Interviewer: How does a nanobody grip a stretch of beta strands where greasy side chains lie among charged ones? That is the problem posed by this thioesterase domain-containing protein from Desulfovibrio.

The target: MNDYLTAVMRDTQDVNPVLNHLGIRVEQAENGTARLRLDASEHVAQGAGMTAGGIIATLLDEAMAHAVLSALNGHTRTATIDMHVQYLSGVRPGTVLHAEAQVVKNGSSIAFVRAQATTPQGKVAATATASFFLS

The starting nanobody: QVQLVESGGGLVQAGGSLRLSCAASGYELDKYNFGWFRQAPGKEREGVAAMSSSRGITLYADSVKGRFTISRDKGKNTVYLQMDSLKPEDTATYYCAAWTLSDDSDDKVQWGQGTQVTVSS

In silico complex, binder last:
């Protein structure tokens, strides 16, 4: 288990400040998968009152990064190289989004990952794919 | 047909420099991420440098940061790895690789055949 993953999943964590700032928690990260939760408060809403698309993209990116970190073997660092996000439906403040990510192919130095964010009703708000550099 | 062909490897003394070239025949350089990877005998292949398709992101392994630079020349359709301050630990076969998220095949990374770099002490 990566020391970071142990720390970030504590009830109170101080190793990933962007998660705290945005109201994101890591619920599970193991075996090349991760699940993160965003409490979509009004402080992450954009000017028309919906959850900002960039915040949903951050949730997806963090979910994919944590999935990669949970499958590291011999590597200690990862970074997003590129990411594609498709937005499928809007998200109103006052709900929860779950992002689930899975490493699709884990090469020795490039990981390919995908994720989706869903509402409690099971509606897919957005999907993403990405590649990650492992070093 | 697309093809990656590395060149520019060789024998160099520690402290020296080499520039590797990867001729990317058939690639649109703006559509692909590119990277340099290396493998020493008895070790797993490791990432050395990567460049996103937009060129907004370049990434380096800690062991080469500050010494190696990835770049490209669209006019020559070529990706480069400038290697300065070479160390014996940099001895390896170096591979060029290309990938894109819009490729939905199971084998997403395309590899060159490799070029040998040997750094003598």
């Amino acid at each position: 288990m990566n020391d970071y993953l142990t720390a970030v999943m504590r009830d109170t964590q101080d190793v990933n400040p962007v998660l705290n700032h945005l109201g994101i928690r890591v619920e599970q990260a193991e075996n090349g998968t991760a699940r993160l939760r965003l409490d979509a408060s009004e402080h992450v809403a954009q000017g028309a009152g919906m959850t900002a698309g960039g915040i949903i993209a951050t949730l997806l990116d963090e979910a994919m990064a944590h999935a990669v970190l949970s499958a590291l073997n011999g590597h200690t660092r990862t970074a997003t190289i590129d990411m594609h996000v498709q937005y499928l439906s809007g998200v109103r403040p006052g709900t929860v989004l779950h992002a689930e990510a899975q490493v699709v192919k884990n090469g020795s130095s490039i990981a390919f990952v995908r994720a989706q964010a869903t509402t409690p009703q099971g509606k897919v708000a957005a999907t993403a794919t990405a590649s990650f550099f492992l070093s | 047909q697309v093809q990656l062909v590395e060149s520019g490897g060789g024998l160099v003394q520690a402290g020296g420099s080499l520039r590797l070239s990867c001729a990317a025949s058939g690639y649109e350089l703006d559509k692909y991420n590119f990277g340099w990877f290396r493998q020493a005998p008895g070790k797993e292949r490791e990432g050395v440098a990567a460049m996103s398709s937009s060129r907004g992101i370049t990434l380096y392994a800690d062991s080469v940061k500050g010494r190696f630079t990835i770049s490209r020349d669209k006019g020559k359709n070529t990706v480069y790895l400038q290697m300065d301050s070479l160390k014996p630990e940099d001895t390896a076969t170096y591979y060029c690789a290309a990938w894109t998220l819009s490729d939905d095949s199971d084998d997403k990374v395309q590899w060159g055949q490799g070029t040998q770099v040997t750094v003598s002490s």

Designer: It has to cover nonpolar surface without stranding charges away from water. Every structure and binding outcome here comes from computation rather than experiment. Numbering is sequential along each chain, not an antibody scheme, and residues are the binder's unless I call them the target's.

Interviewer: Is S52L with W99F, L101Y and K108I an upgrade over the start?

Designer: No, it's predicted to be a large downgrade. In the baseline, Ser52 of CDR2 touches target Ile81, while Trp99, Leu101 and Lys108 of CDR3 all meet target Phe112. The variant has no reliable pose, and no single edit can be blamed.

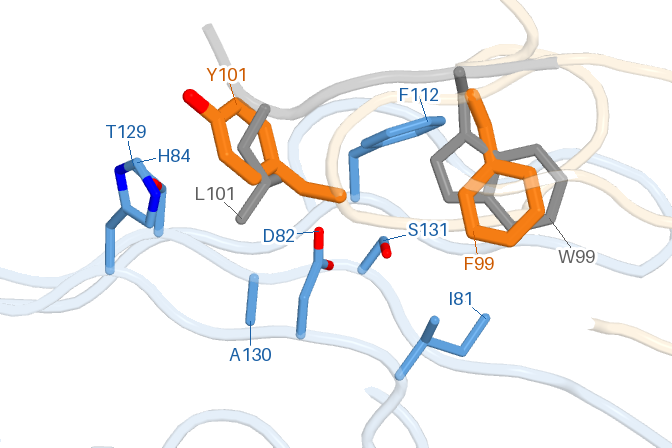
L101Y and W99F laid onto the earlier pose near target Ile81 and Phe112, with old side chains gray, new ones orange and target residues blue. In every panel, a dashed line is a polar contact in that particular model; a bond that most other predictions lack is treated as absent in the text.

Interviewer: Tell me whether N33R, in CDR1, affects binding.

Designer: It seems to: predicted binding weakens. Asn33 touches target Ile81 and hydrogen-bonds to target Asp82. Arginine makes a salt bridge to that aspartate but leaves the isoleucine, and Leu101 loses target Phe112. The charge pair may not repay the lost packing.

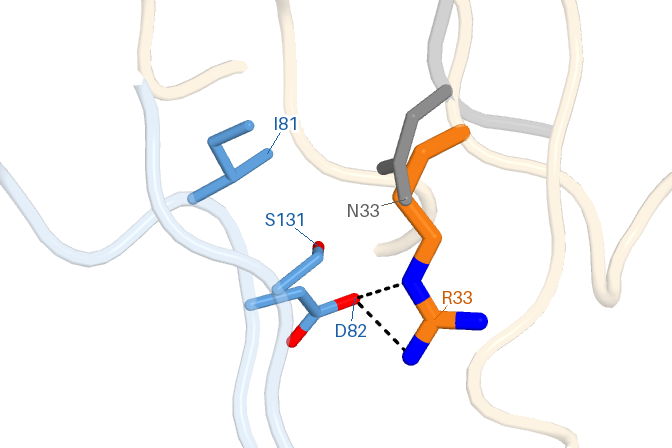
N33R beside target Ile81 and Asp82.

Interviewer: Will N33A let the binder engage more strongly?

Designer: No, about as strongly in the model. Alanine gives up the hydrogen bond to target Asp82, but Ser53 bonds there instead, which may compensate. The baseline keeps Asn33.

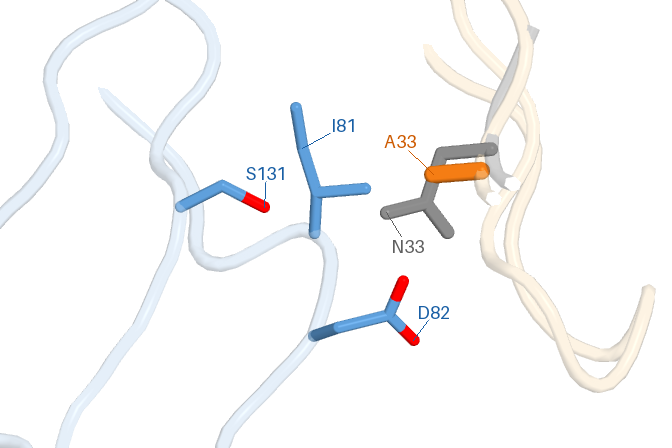
N33A beside target Ile81 and Asp82.

Interviewer: Would you expect W99G, D106E, K108R and V109P to destabilise the complex?

Designer: Yes, I'd expect severe destabilisation, and no dependable pose emerges. Glycine removes the ring covering target Ile81, Ile110 and Phe112, and proline may distort CDR3, though their effects can't be separated.

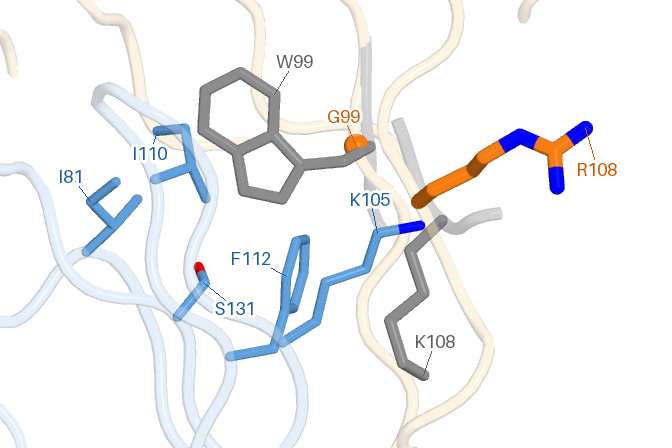
W99G and K108R laid onto the earlier pose near target Ile110 and Phe112.

Interviewer: Could N33H, L59W, W99L and L101Q boost binding?

Designer: No, predicted binding falls sharply. Trp99 shrinks, Leu101 turns polar, and Leu59, which lies against target Ala79 and Phe133, grows. A spoiled nonpolar fit is plausible, but the pose is too uncertain to tell.

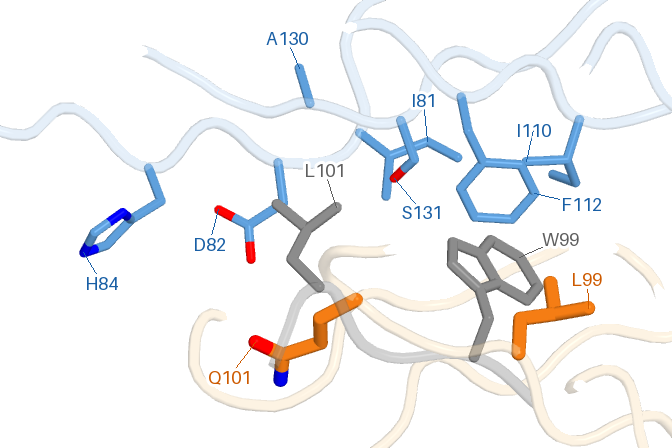
L101Q and W99L near target Ile81, Ile110 and Phe112.

Interviewer: Is N33H with I57V, L101E and K108N an upgrade?

Designer: No, it's a predicted downgrade, without a trustworthy pose. Glutamate puts a negative charge where leucine touches target Asp82, so repulsion may contribute.

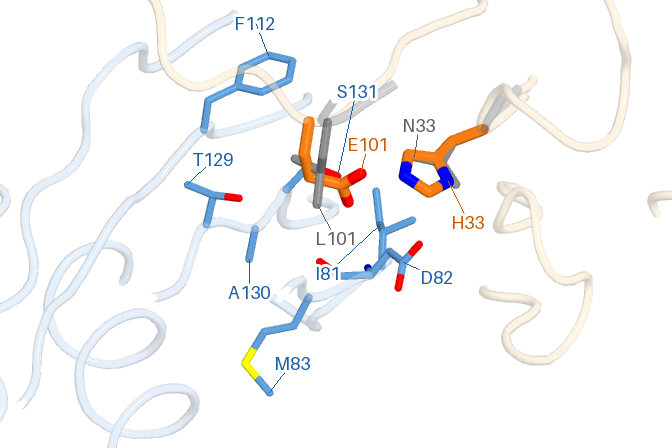
L101E and N33H near target Ile81, Asp82 and Met83.

Interviewer: Tell me whether L101R alone affects binding.

Designer: It seems to: modelled binding weakens. Arginine keeps target Asp82, Met83 and Ala130, and trades target Phe112 for His84. Despite the nearby acid, this spot appears to prefer leucine's compact, nonpolar shape.

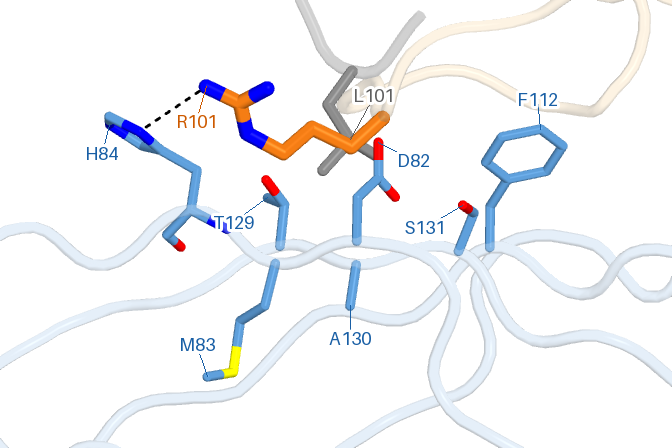
L101R among target Asp82, His84 and Phe112.

Interviewer: Will K108F make the binder engage more strongly?

Designer: No, about as strongly, by prediction. The ring retains target Phe112 and adds target Val104 and Lys105, but Leu101 slips off that phenylalanine, perhaps cancelling the gain. Lys108 stays.

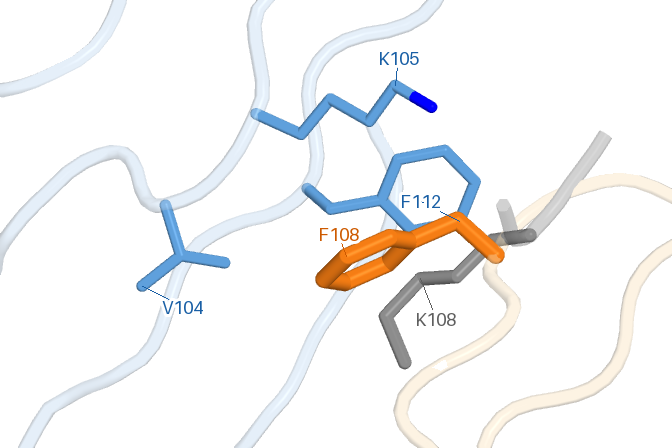
K108F beside target Val104, Lys105 and Phe112.

Interviewer: Would you expect A50V to destabilise the complex?

Designer: No, I'd expect it to be stabilised. In CDR2, Ala50 touches only target Phe133, whereas valine also reaches target Ile81. Its two extra methyl groups probably fill a nonpolar gap. Trp111 also gains contact with target Ser108. This variant becomes the baseline.

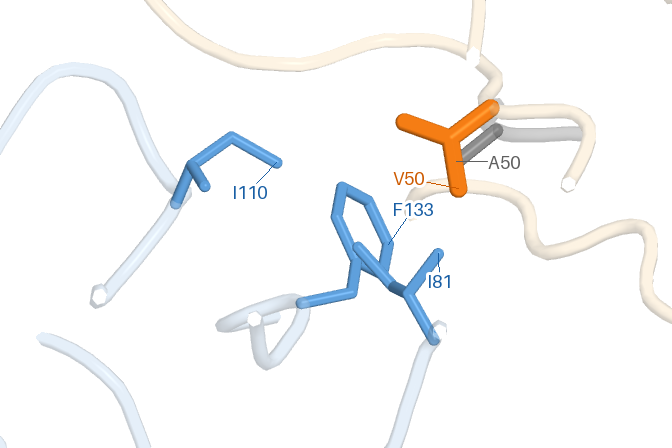
A50V beside target Ile81, Ile110 and Phe133.

Interviewer: Could D106E, in CDR3, boost binding?

Designer: No, it reduces predicted binding. The longer acid rests on target Val104, but the backbone hydrogen bond to target Lys105 goes, and Phe37 and Trp111 lose target Ser108. The loop may sit differently.

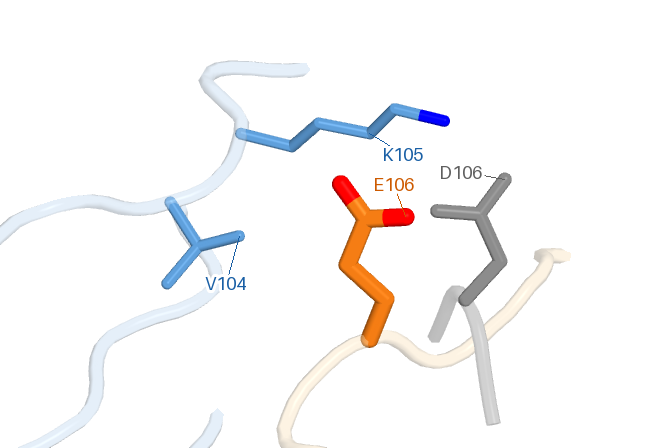
D106E beside target Val104 and Lys105.

Interviewer: Is N33P with I57P, D103K and D107T an upgrade?

Designer: No, it's a steep computed downgrade, with no credible pose. The edits replace Asn33, which bonds to target Asp82, and Asp107, which now touches target Phe112. Two prolines could also strain the backbone, but that is conjecture.

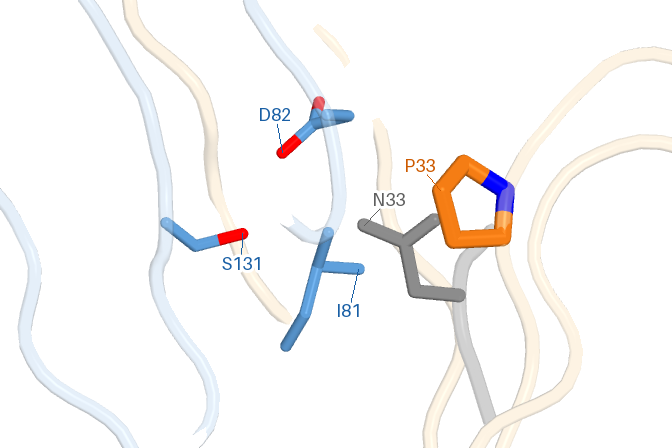
N33P near target Ile81 and Asp82.

Interviewer: Tell me whether N33H, L59Y, D103Y and D107M affect binding.

Designer: They seem to: predicted binding weakens. Yet His33 keeps the bond to target Asp82, Tyr59 adds one to the backbone of target Thr80, Tyr103 meets target Gln86, and Met107 reaches target Thr129. These richer contacts don't explain the decline.

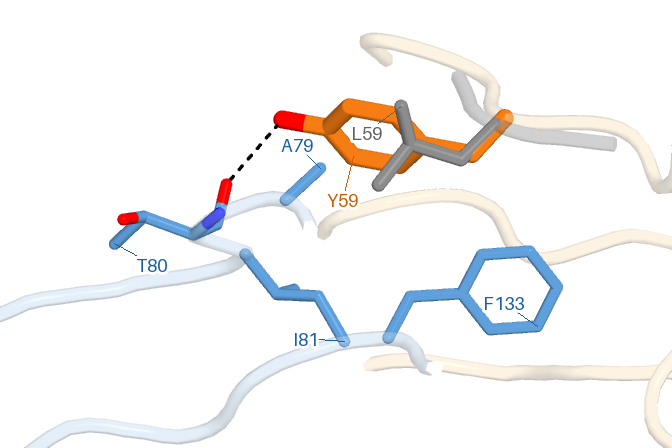
L59Y beside target Ala79, Thr80 and Phe133.

Interviewer: Will D103A let the binder engage more strongly?

Designer: No, less strongly in the model. Asp103 only grazes target His84 and Gln86, while alanine settles on target Phe112. Other CDR3 contacts form, but Phe37 and Trp111 lose target Ser108, suggesting a costly rearrangement.

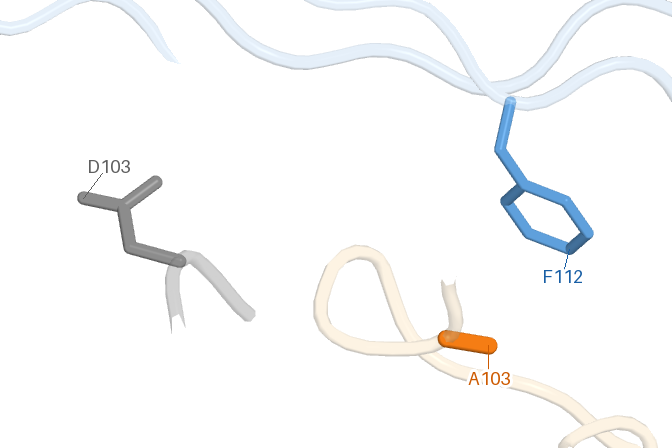
D103A near target Phe112, with the old binder laid onto the new pose.

Interviewer: Would you expect N33A to destabilise the complex now that Val50 is present?

Designer: No, predicted stability stays about the same. Ser53 again takes over the bonding to target Asp82, so asparagine looks dispensable. The baseline is unchanged.

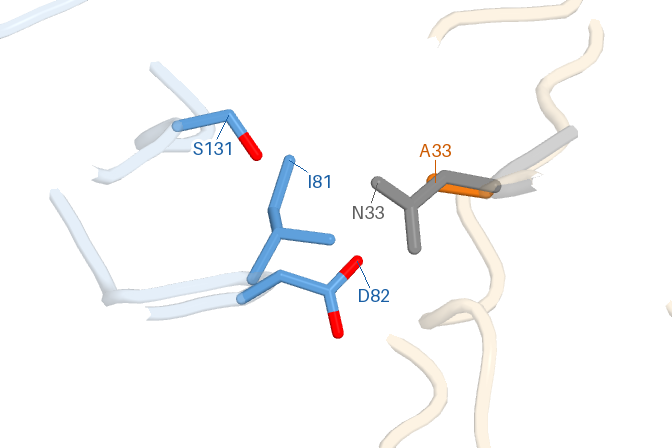
N33A near target Ile81, Asp82 and Ser131.

Interviewer: Could N33A with S53K, I57R and D106E boost binding?

Designer: Yes, predicted binding improves, and all four enter the baseline. Lys53 bonds through its backbone to target Asp82, and Arg57 bonds to the backbone of target Thr80, which isoleucine only brushes. Ala33 and Glu106 make little contact. Alone, N33A is neutral and D106E harmful, so the CDR2 pair may be responsible, but no variant isolates it.

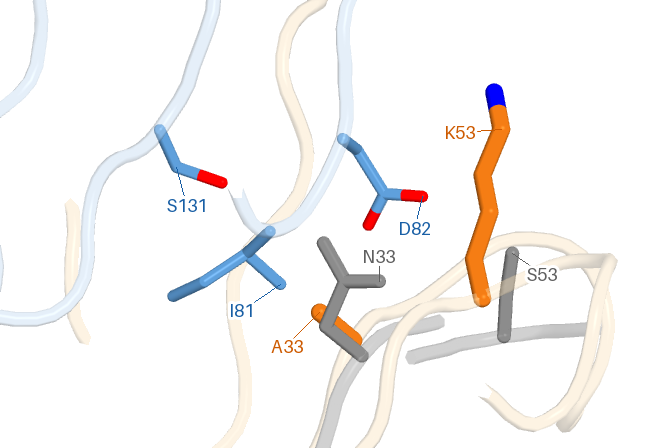
N33A and S53K near target Ile81 and Asp82.

Interviewer: Is V50I with S52Y, S54K and L101F an upgrade?

Designer: No, it's a large predicted downgrade. Val50 and Ser52 already meet target Ile81, and Leu101 fits against target Met83 and Ala130. Every edit adds bulk, so crowding is possible, though there is no reliable pose to check.

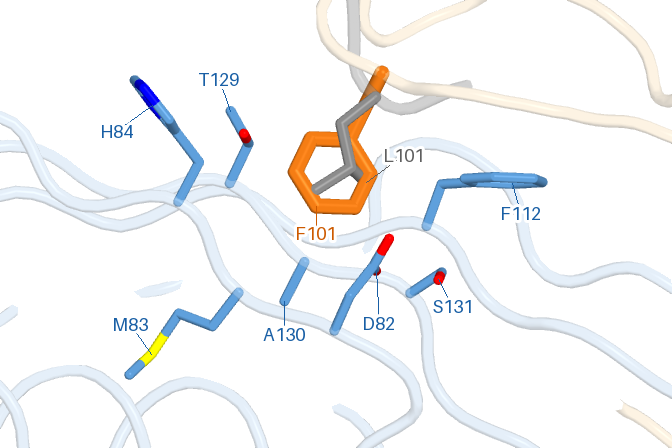
L101F near target Asp82, Met83 and Ala130.

Interviewer: Tell me whether D104E affects binding.

Designer: It seems to: computed binding weakens. Asp104 in CDR3 has no lasting target partner, and glutamate merely skims target Arg114. The contacts leave this unexplained.

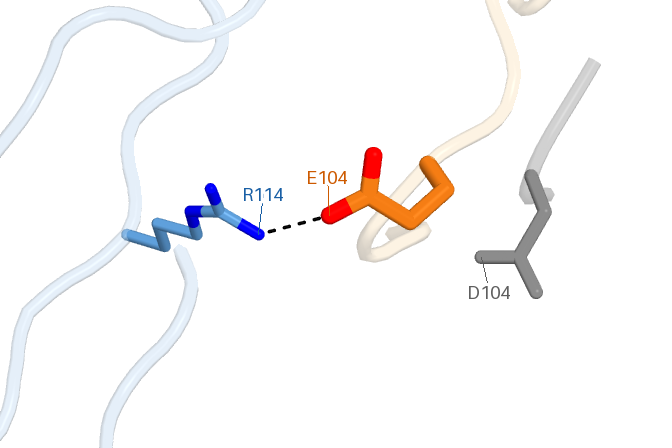
D104E near target Arg114.

Interviewer: Will V109F let the binder engage more strongly?

Designer: Yes, more strongly, by prediction, so it is kept. Valine touches target Phe112, while the larger ring also spans target Ile110, probably covering that nonpolar patch better. Elsewhere in CDR3, Leu101 gains target His84, Ser105 target Lys105 and Glu106 target Gly107, although Trp99 loses its hydrogen bond to target Ser131.

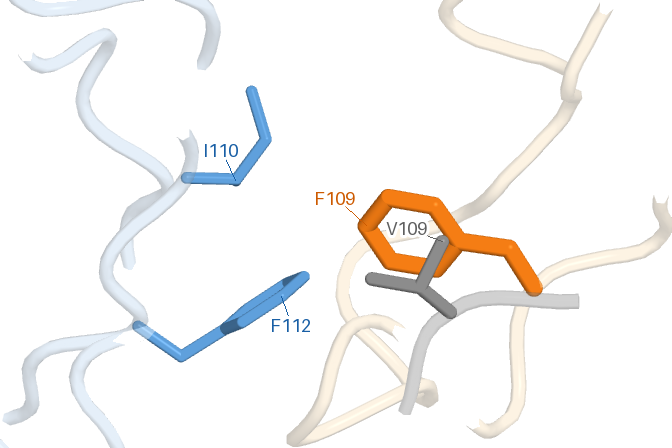
V109F beside target Ile110 and Phe112.

Interviewer: Which design comes out best overall?

Designer: The one carrying N33A, A50V, S53K, I57R, D106E and V109F. It is predicted to bind far better than the start, with a confidently modelled interface.

Its sequence: QVQLVESGGGLVQAGGSLRLSCAASGYELDKYAFGWFRQAPGKEREGVAVMSKSRGRTLYADSVKGRFTISRDKGKNTVYLQMDSLKPEDTATYYCAAWTLSDDSEDKFQWGQGTQVTVSS

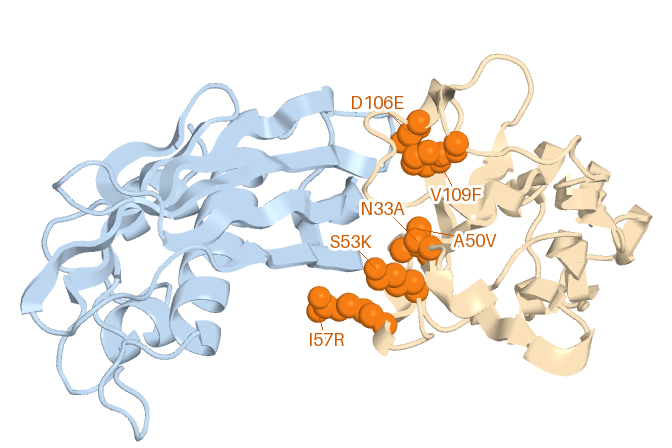
The whole final complex, target pale blue and binder pale orange, with side chains that differ from the start as orange spheres.

Interviewer: So what does this target want from a binder?

Designer: The predictions favor well-fitted nonpolar cover: Val50 on target Ile81 and Phe133, Leu59 on target Ala79 and Phe133, and the aromatic rings of Phe37, Trp99 and Phe109 over the patch formed by target Ile110 and Phe112. Leucine suits position 101, beside target Met83 and Ala130.

Around that core, they favor hydrogen bonds involving backbone. Lys53 pairs with target Asp82, Arg57 with target Thr80, and Arg45, Gly47 and Glu106 with the target loop containing Ser108 and Ser109. Asp62 adds a salt bridge to target Arg77, and position 33 can be as small as alanine.

They disfavor arginine at 33 or 101, and the lone edits tried at the CDR3 acids 103, 104 and 106. Variants that replace Trp99 or introduce proline fare very badly, though always alongside other edits. Extra contacts alone are a poor guide, so check what each new side chain displaces.